# Antibody Fv design against a Finegoldia G5 domain-containing protein

Target, a G5 domain-containing protein from Finegoldia (possibly a single domain of it): MKKYGEDVAIVEENPKPTKIYDNNLRQGEQIVIKKGTPTIKKLYYEDINGQPTIKKEEIIEEGSPTVIRVGTKGIVNDLNVSKSDM

Starting Fv, with heavy (H:) and light (L:) chains each numbered sequentially: VH: EVQLVESGGGLVQPGGSLRLSCATSGYLLLRGAIHWVRQAPGKGLEWVASIKYKDSKTNYNQRFKGRFTISLDKSKRTAYLQMNSLRAEDTAVYYCASNLDDYLDYWGQGTLVTVSS VL: DIQMTQSPSSLSASVGDRVTITCRASQSVEDDDLDLLHWYQQKPGKAPKVLISYAVVLESGVPSRFSGSGSGTDFTLTISSLQPEDFATYYCQHSLDDPLTFGQGTKVEIK

Backbone model:
Amino acid sequence: MKKYGEDVAIVEENPKPTKIYDNNLRQGEQIVIKKGTPTIKKLYYEDINGQPTIKKEEIIEEGSPTVIRVGTKGIVNDLNVSKSDM
Amino acid sequence: EVQLVESGGGLVQPGGSLRLSCATSGYLLLRGAIHWVRQAPGKGLEWVASIKYKDSKTNYNQRFKGRFTISLDKSKRTAYLQMNSLRAEDTAVYYCASNLDDYLDYWGQGTLVTVSS
Amino acid sequence: DIQMTQSPSSLSASVGDRVTITCRASQSVEDDDLDLLHWYQQKPGKAPKVLISYAVVLESGVPSRFSGSGSGTDFTLTISSLQPEDFATYYCQHSLDDPLTFGQGTKVEIK
């Protein structure tokens, strides 16, 4: 028996974080510099014989990812003098 | 509005079998997976198995493969954990949980399984 | 399989203390430039709840006294000023590949 009609749900999805690289931070350091906001979506679905199916997704409000600043500055290598010997 | 409710726990003798149920609601689950995670009394969390809603692909902690089977009835929106050849060390609270992203964002309240003579 | 080792297994602390919990993965848990390492809090009789995702991202509704750091294989959860409601057990967990594994847990108790 098919169930007719369309159900609607409002949902929040967090965008995955993004990274930006900063040569002024030491390699291995990670700093959250902007807290993300969720994407708010409206899901339209149909429940046929107890098997729900998403028919359409509509973005109500586009979120933004959390931004992580990641250090790329090399650790000062005491072996820089020894590399010249090679 | 994602909800997960476990049921089917109880007392069972060693060597016995038990089937746990995880009733699910909320359409976001259609894009994720259902997981079973257990916790023995006073112990940590141990991942048992998962099943993806979309394609019913299963993954198991190898410690339990062969004794435990995860399944999903999409029409009932219910996942199951069939546990066979139970041992005393299987005594635990069994949680179902789900992920939409890379971590377990939704958890049920757990159901207690006691395996004792 | 990736093993997750937490340290310490338990600690006692007073309200207001800074608490640090470490987690070591037996191999890198990085995929697609993200560390797939997550922290959960569990209070007695309750299901776990996620606090921090991707090593450093504070989940919605989690107090700012919680923070995460680290990358690759070595990760840290910090509570900057312990509150009475923070007495719980904390778990790290990787989601890189199957099987998903948790650290053995760190129980934080009031001194």

All structures and binding effects are computational predictions, and none was measured experimentally.

## CDR-L2

Step 1 introduces L:Val57Ile, where the valine rests against target residues Pro17 and Thr66 (residues without a prefix belong to the target). The predicted effect is positive, and this variant becomes the parent sequence. Isoleucine keeps both contacts and also reaches Ile68, so its extra carbon probably fills the largely nonpolar patch more completely.

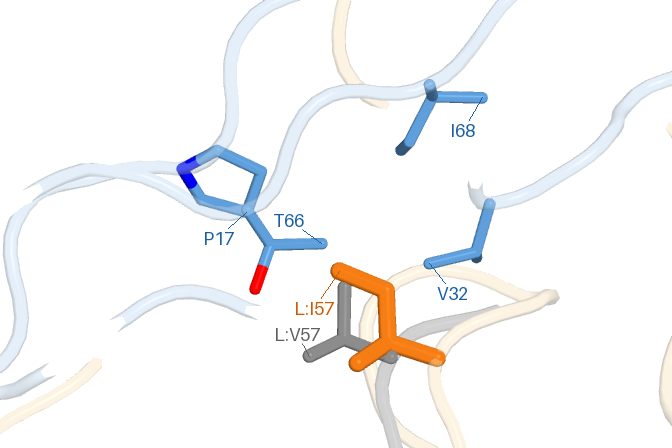
L:Val57Ile with Pro17, Thr66 and Ile68, showing the old side chain in gray, the new one in orange and target residues in blue. The close-ups each come from a single predicted structure, whose polar contacts are dashed; some don't hold up in repeat predictions, and the text doesn't count them.

Step 2 tests L:Val56Arg at the neighboring position, which lies against Gln30 and Ile68. Predicted binding is reduced, and the valine stays. Arginine adds a hydrogen bond to Gln30 and a contact with Val32, but L:Asp35 loses its salt bridge to Lys19 and L:Ile57 loses Ile68. The long, charged side chain may cost more by disturbing its neighbors than it adds itself.

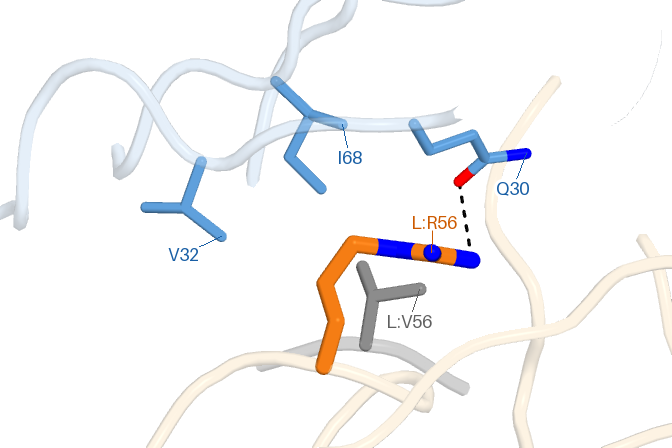
L:Val56Arg with Gln30, Val32 and Ile68.

## CDR-H1 and neighboring loops

In step 3, H:Leu29Phe replaces a leucine that has no consistent contact with the target. The change is predicted to be advantageous and joins the parent sequence. The phenyl ring lies against Tyr45 and Pro52, while H:Leu30 gains Leu43 and L:Ile57 gains Lys35. Aromatic rings pair well with tyrosine and proline, which likely explains the gain.

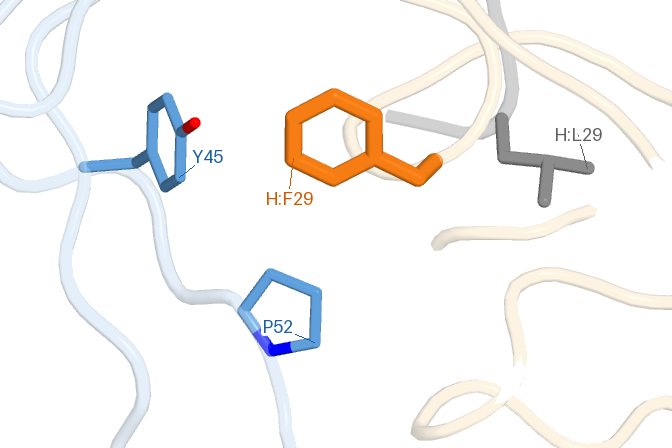
H:Leu29Phe with Tyr45 and Pro52, the earlier binder superimposed on the new pose.

Step 4 makes the change H:Tyr27Asn, at a residue that now touches Val11. Predicted binding is essentially unchanged, and the parent sequence is kept. Asparagine still reaches Val11, suggesting that the ring is dispensable. H:Arg31 loses both its salt bridge to Glu57 and its close approach to the like-charged Lys41, effects that may offset each other.

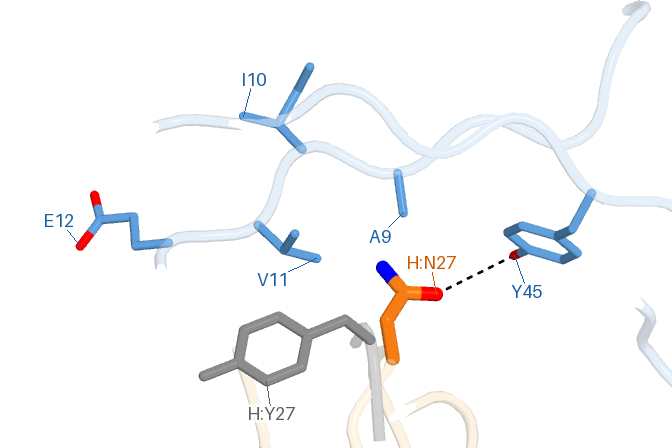
H:Tyr27Asn with Val11 and nearby Ala9, Glu12 and Tyr45.

Step 5 combines H:Leu100Trp + L:Asp33Tyr + L:Tyr54Phe. In the parent sequence, H:Leu100 touches Glu13, L:Tyr54 covers Pro17, and L:Asp33 hydrogen-bonds to Tyr21 and, through the backbone, to Lys19. The result is a large predicted loss, and the set is discarded. Tryptophan adds a Val11 contact and a hydrogen bond to Glu13, and phenylalanine keeps Pro17, but L:Tyr33 rests against Tyr21 without bonding to it. That missing bond may contribute, although the three effects cannot be separated.

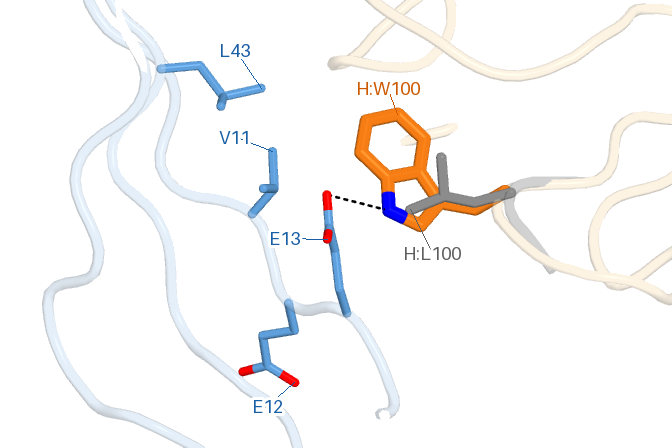
H:Leu100Trp with Val11, Glu12, Glu13 and Leu43.

Step 6, H:Leu30Met, alters a residue nestled among Leu43, Tyr45, Pro52 and Ile54. The variant scores below the parent sequence and is dropped. Methionine retains Tyr45 and Pro52 but loses Leu43 and Ile54. Branched leucine appears to fill this hydrophobic site better than a slender, flexible side chain.

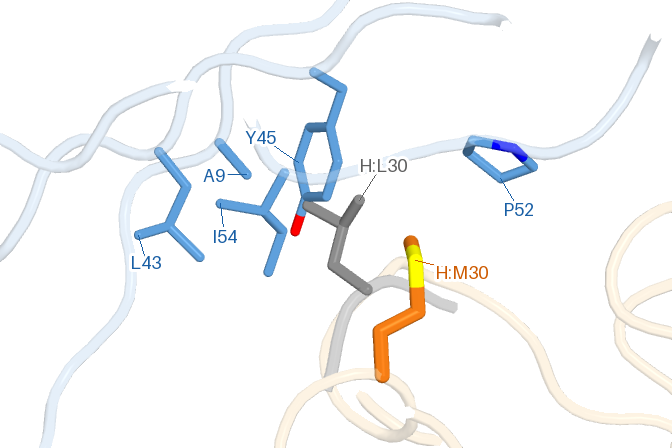
H:Leu30Met with Leu43, Tyr45, Pro52 and Ile54.

## The light chain from Pro17 to Tyr21

Step 7 applies L:Asp33Thr to the aspartate that bonds with Lys19 and Tyr21. The predicted effect is negative, so aspartate is retained. The backbone bond to Lys19 survives, but the bond to Tyr21 does not. A carboxylate is a good acceptor for a tyrosine hydroxyl, and the loss of this pairing, also seen in step 5, is the likely cost.

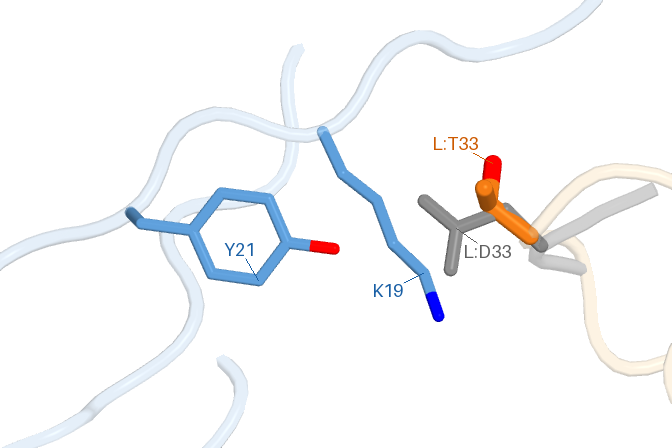
L:Asp33Thr with Lys19 and Tyr21.

In step 8, L:Tyr54Arg replaces the ring that covers Pro17. The change is predicted to be highly damaging and is rejected. Arginine only grazes Pro17, and Lys16 switches its salt bridge from H:Asp102 to L:Asp32. Removing a flat surface from the proline while placing a positive charge near Lys16 plausibly accounts for the loss.

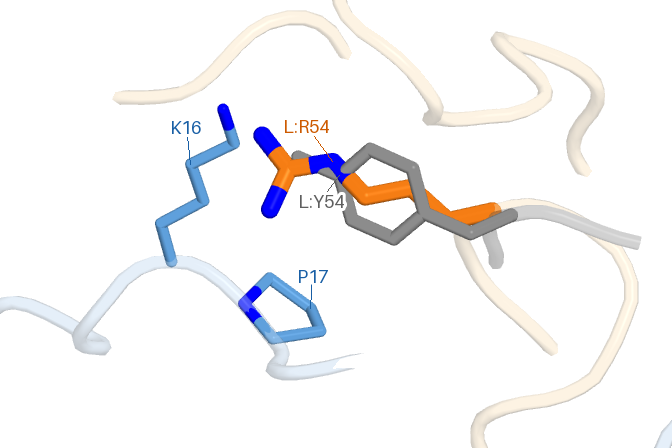
L:Tyr54Arg with Lys16 and Pro17.

## The heavy chain at Val11 and Glu13

Step 9 tests H:Tyr27Phe, again at the residue touching Val11. It is predicted to be tolerated, without a gain, and tyrosine stays. Phenylalanine makes the same contact. Taken with step 4, this suggests that neither the hydroxyl nor the ring matters much.

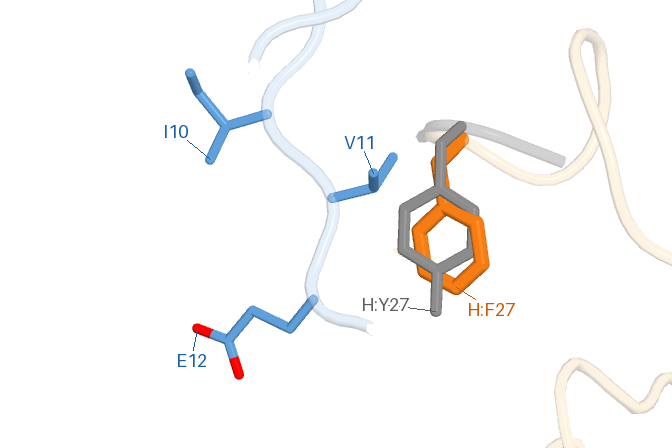
H:Tyr27Phe with Ile10, Val11 and Glu12.

Step 10, H:Leu100Gly, removes the CDR-H3 side chain that lies against Glu13. The variant scores about level with the parent sequence and is not adopted. Glycine has no lasting target contact, so leucine against this charged residue probably contributes little.

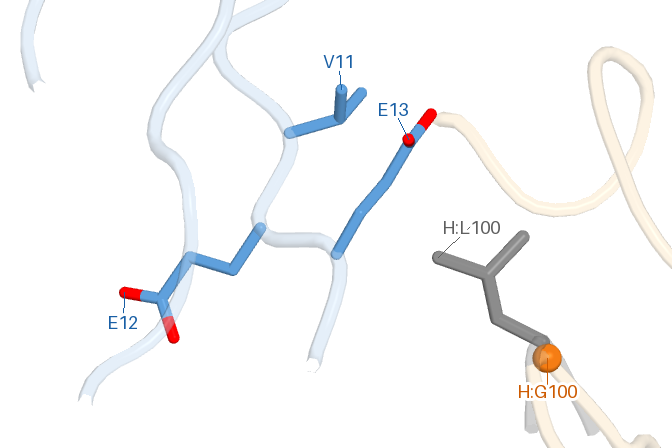
H:Leu100Gly with Val11, Glu12 and Glu13.

## The heavy-chain loops together with the light chain

Step 11 combines H:Phe29Leu + L:Val56Ala + L:Ile57Val. The original residues touch, respectively, Tyr45 and Pro52; Gln30 and Ile68; and Pro17, Lys35, Thr66 and Ile68. Predicted binding is greatly reduced, and the parent sequence stands. H:Leu29 falls out of contact, L:Val57 gives up Lys35 and Ile68, and L:Asp33 loses its backbone bond to Lys19. Reversing steps 1 and 3 probably explains much of the loss. Alanine keeps the contacts of position 56, and its own effect is unresolved.

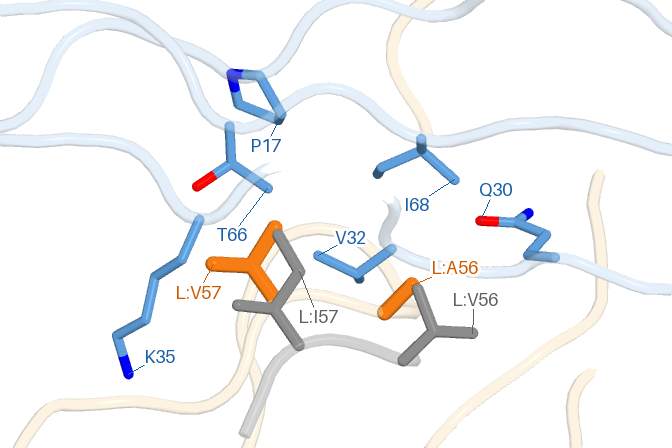
L:Ile57Val + L:Val56Ala with Pro17, Gln30, Lys35, Thr66 and Ile68.

Step 12 introduces H:Tyr27Glu + H:Leu100His + L:Ile57Arg, at the residues touching Val11, Glu13 and the patch around Ile68, respectively. The variant scores far below the parent sequence and is set aside. Glutamate keeps Val11, and histidine makes no stable contact. Arginine hydrogen-bonds to the Pro15 backbone but loses Lys35 and Ile68. Because positions 27 and 100 tolerate other changes, arginine on the nonpolar patch is a plausible cause, though it is not tested alone.

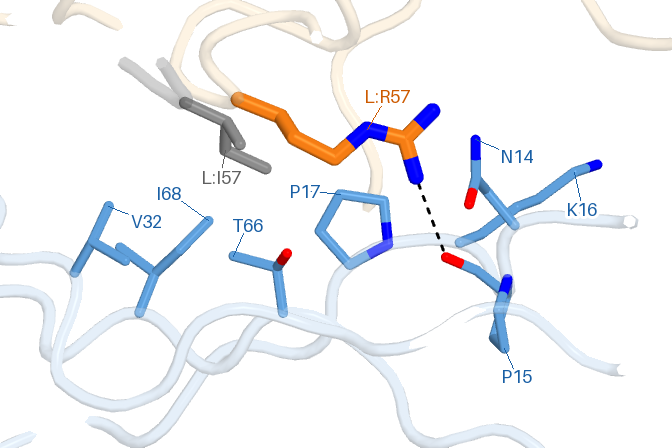
L:Ile57Arg with Pro15, Pro17, Thr66 and Ile68.

Step 13 is H:Tyr27Asp + H:Phe29Ile + H:Leu100Pro, replacing the side chains on Val11, on Tyr45 and Pro52, and on Glu13. The outcome is a predicted loss, and none of the changes is kept. Aspartate shifts to Ala9, neither isoleucine nor proline holds a target contact, and H:Leu30 loses Ile54. Like leucine, isoleucine at position 29 fails to replace the ring's contacts, which may be part of the cost.

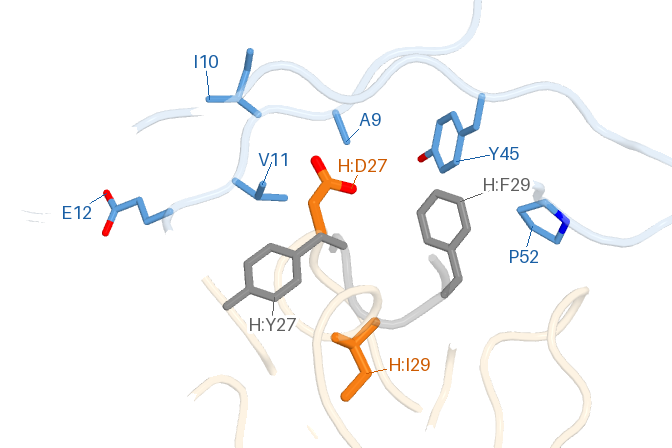
H:Tyr27Asp + H:Phe29Ile with Ala9, Val11, Tyr45 and Pro52.

Step 14 combines H:Arg31Ile + L:Ile57Pro + L:Leu96Val. H:Arg31 forms salt bridges with Glu13 and Glu57 and touches Leu43, but sits close to the positive Lys41. L:Ile57 contacts Pro17, Lys35, Thr66 and Ile68, whereas L:Leu96 in CDR-L3 has no regular partner. Predicted binding is improved, and all three changes enter the parent sequence. H:Ile31 lies against Val11 and Leu43, L:Pro57 keeps all but Lys35, and L:Val96 remains out of contact. Nonpolar packing and relief of charge repulsion may outweigh the lost salt bridges, but no single change can be credited.

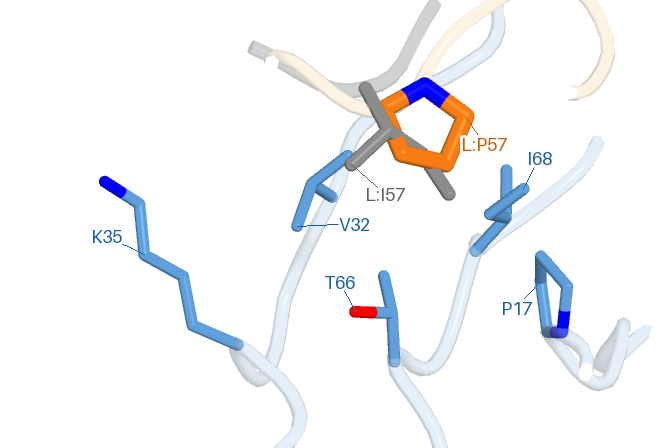
L:Ile57Pro with Pro17, Lys35, Thr66 and Ile68.

## CDR-H2, CDR-H3 and CDR-L1

Step 15, H:Lys52Glu, reverses the charge of a CDR-H2 residue with no sustained target contact. The predicted effect is neutral, and lysine stays. Glutamate also finds no partner, consistent with a position outside the interface.

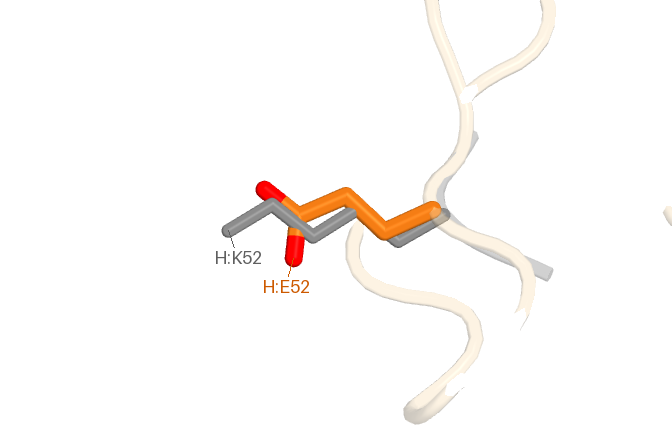
H:Lys52Glu, with no target residue near enough to be drawn.

Step 16 tests H:Asp101Ser + L:Asp33Tyr + L:Asp35Trp. H:Asp101 only brushes Asn14, L:Asp33 bonds with Lys19 and Tyr21, and L:Asp35 forms a salt bridge with Lys19. The combination is predicted to be damaging and is not carried forward. Serine makes no persistent contact, and tyrosine again lacks the bond to Tyr21. Tryptophan lies against Lys19, Gln30 and Val70, while L:Glu30 takes over the salt bridge. The added bulk apparently does not compensate for the lost aspartates, though individual effects are unresolved.

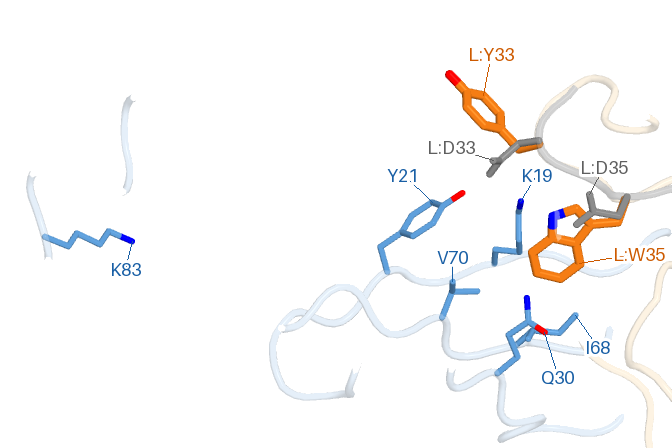
L:Asp35Trp + L:Asp33Tyr with Lys19, Tyr21, Gln30 and Val70.

## The resulting design

The best design overall is that of step 14: VH: EVQLVESGGGLVQPGGSLRLSCATSGYLFLIGAIHWVRQAPGKGLEWVASIKYKDSKTNYNQRFKGRFTISLDKSKRTAYLQMNSLRAEDTAVYYCASNLDDYLDYWGQGTLVTVSS VL: DIQMTQSPSSLSASVGDRVTITCRASQSVEDDDLDLLHWYQQKPGKAPKVLISYAVPLESGVPSRFSGSGSGTDFTLTISSLQPEDFATYYCQHSVDDPLTFGQGTKVEIK

It carries H:Leu29Phe + H:Arg31Ile + L:Val57Pro + L:Leu96Val relative to the start. Its predicted binding is greatly improved, and the modelled interface is of moderate confidence.

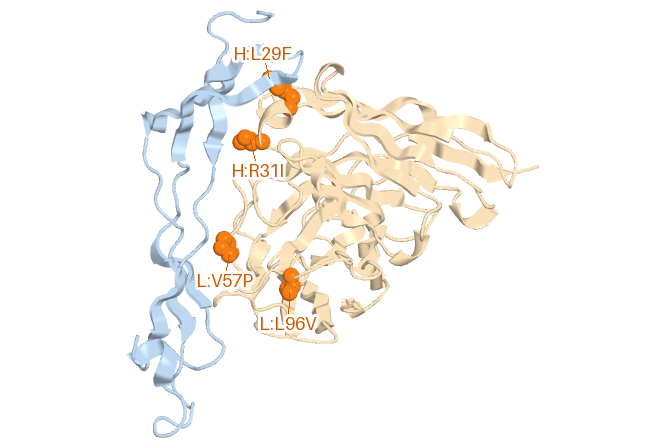
The final complex, with the target in pale blue, the binder in pale orange and side chains that differ from the start as orange spheres.

## What the target favors

On the heavy chain, the predictions favor hydrophobic CDR-H1 side chains: an aromatic ring at H:29 against Tyr45 and Pro52, and leucine at H:30 reaching Leu43 and Ile54. Isoleucine at H:31 suits Val11 and Leu43, although it is tested only in combination. H:27, H:52 and H:100 tolerate the single changes tried, without a gain.

On the light chain, they favor a ring at L:54 over Pro17 and compact nonpolar residues near Ile68, with valine at L:56 and isoleucine or proline at L:57. Aspartate is preferred at L:33 for Tyr21, and the best design keeps the salt bridges from L:Asp35 to Lys19 and from H:Asp102 to Lys16.

The predictions argue against arginine in CDR-L2, methionine at H:30, aliphatic residues at H:29, and replacements at L:33 that give up the hydrogen bond to Tyr21.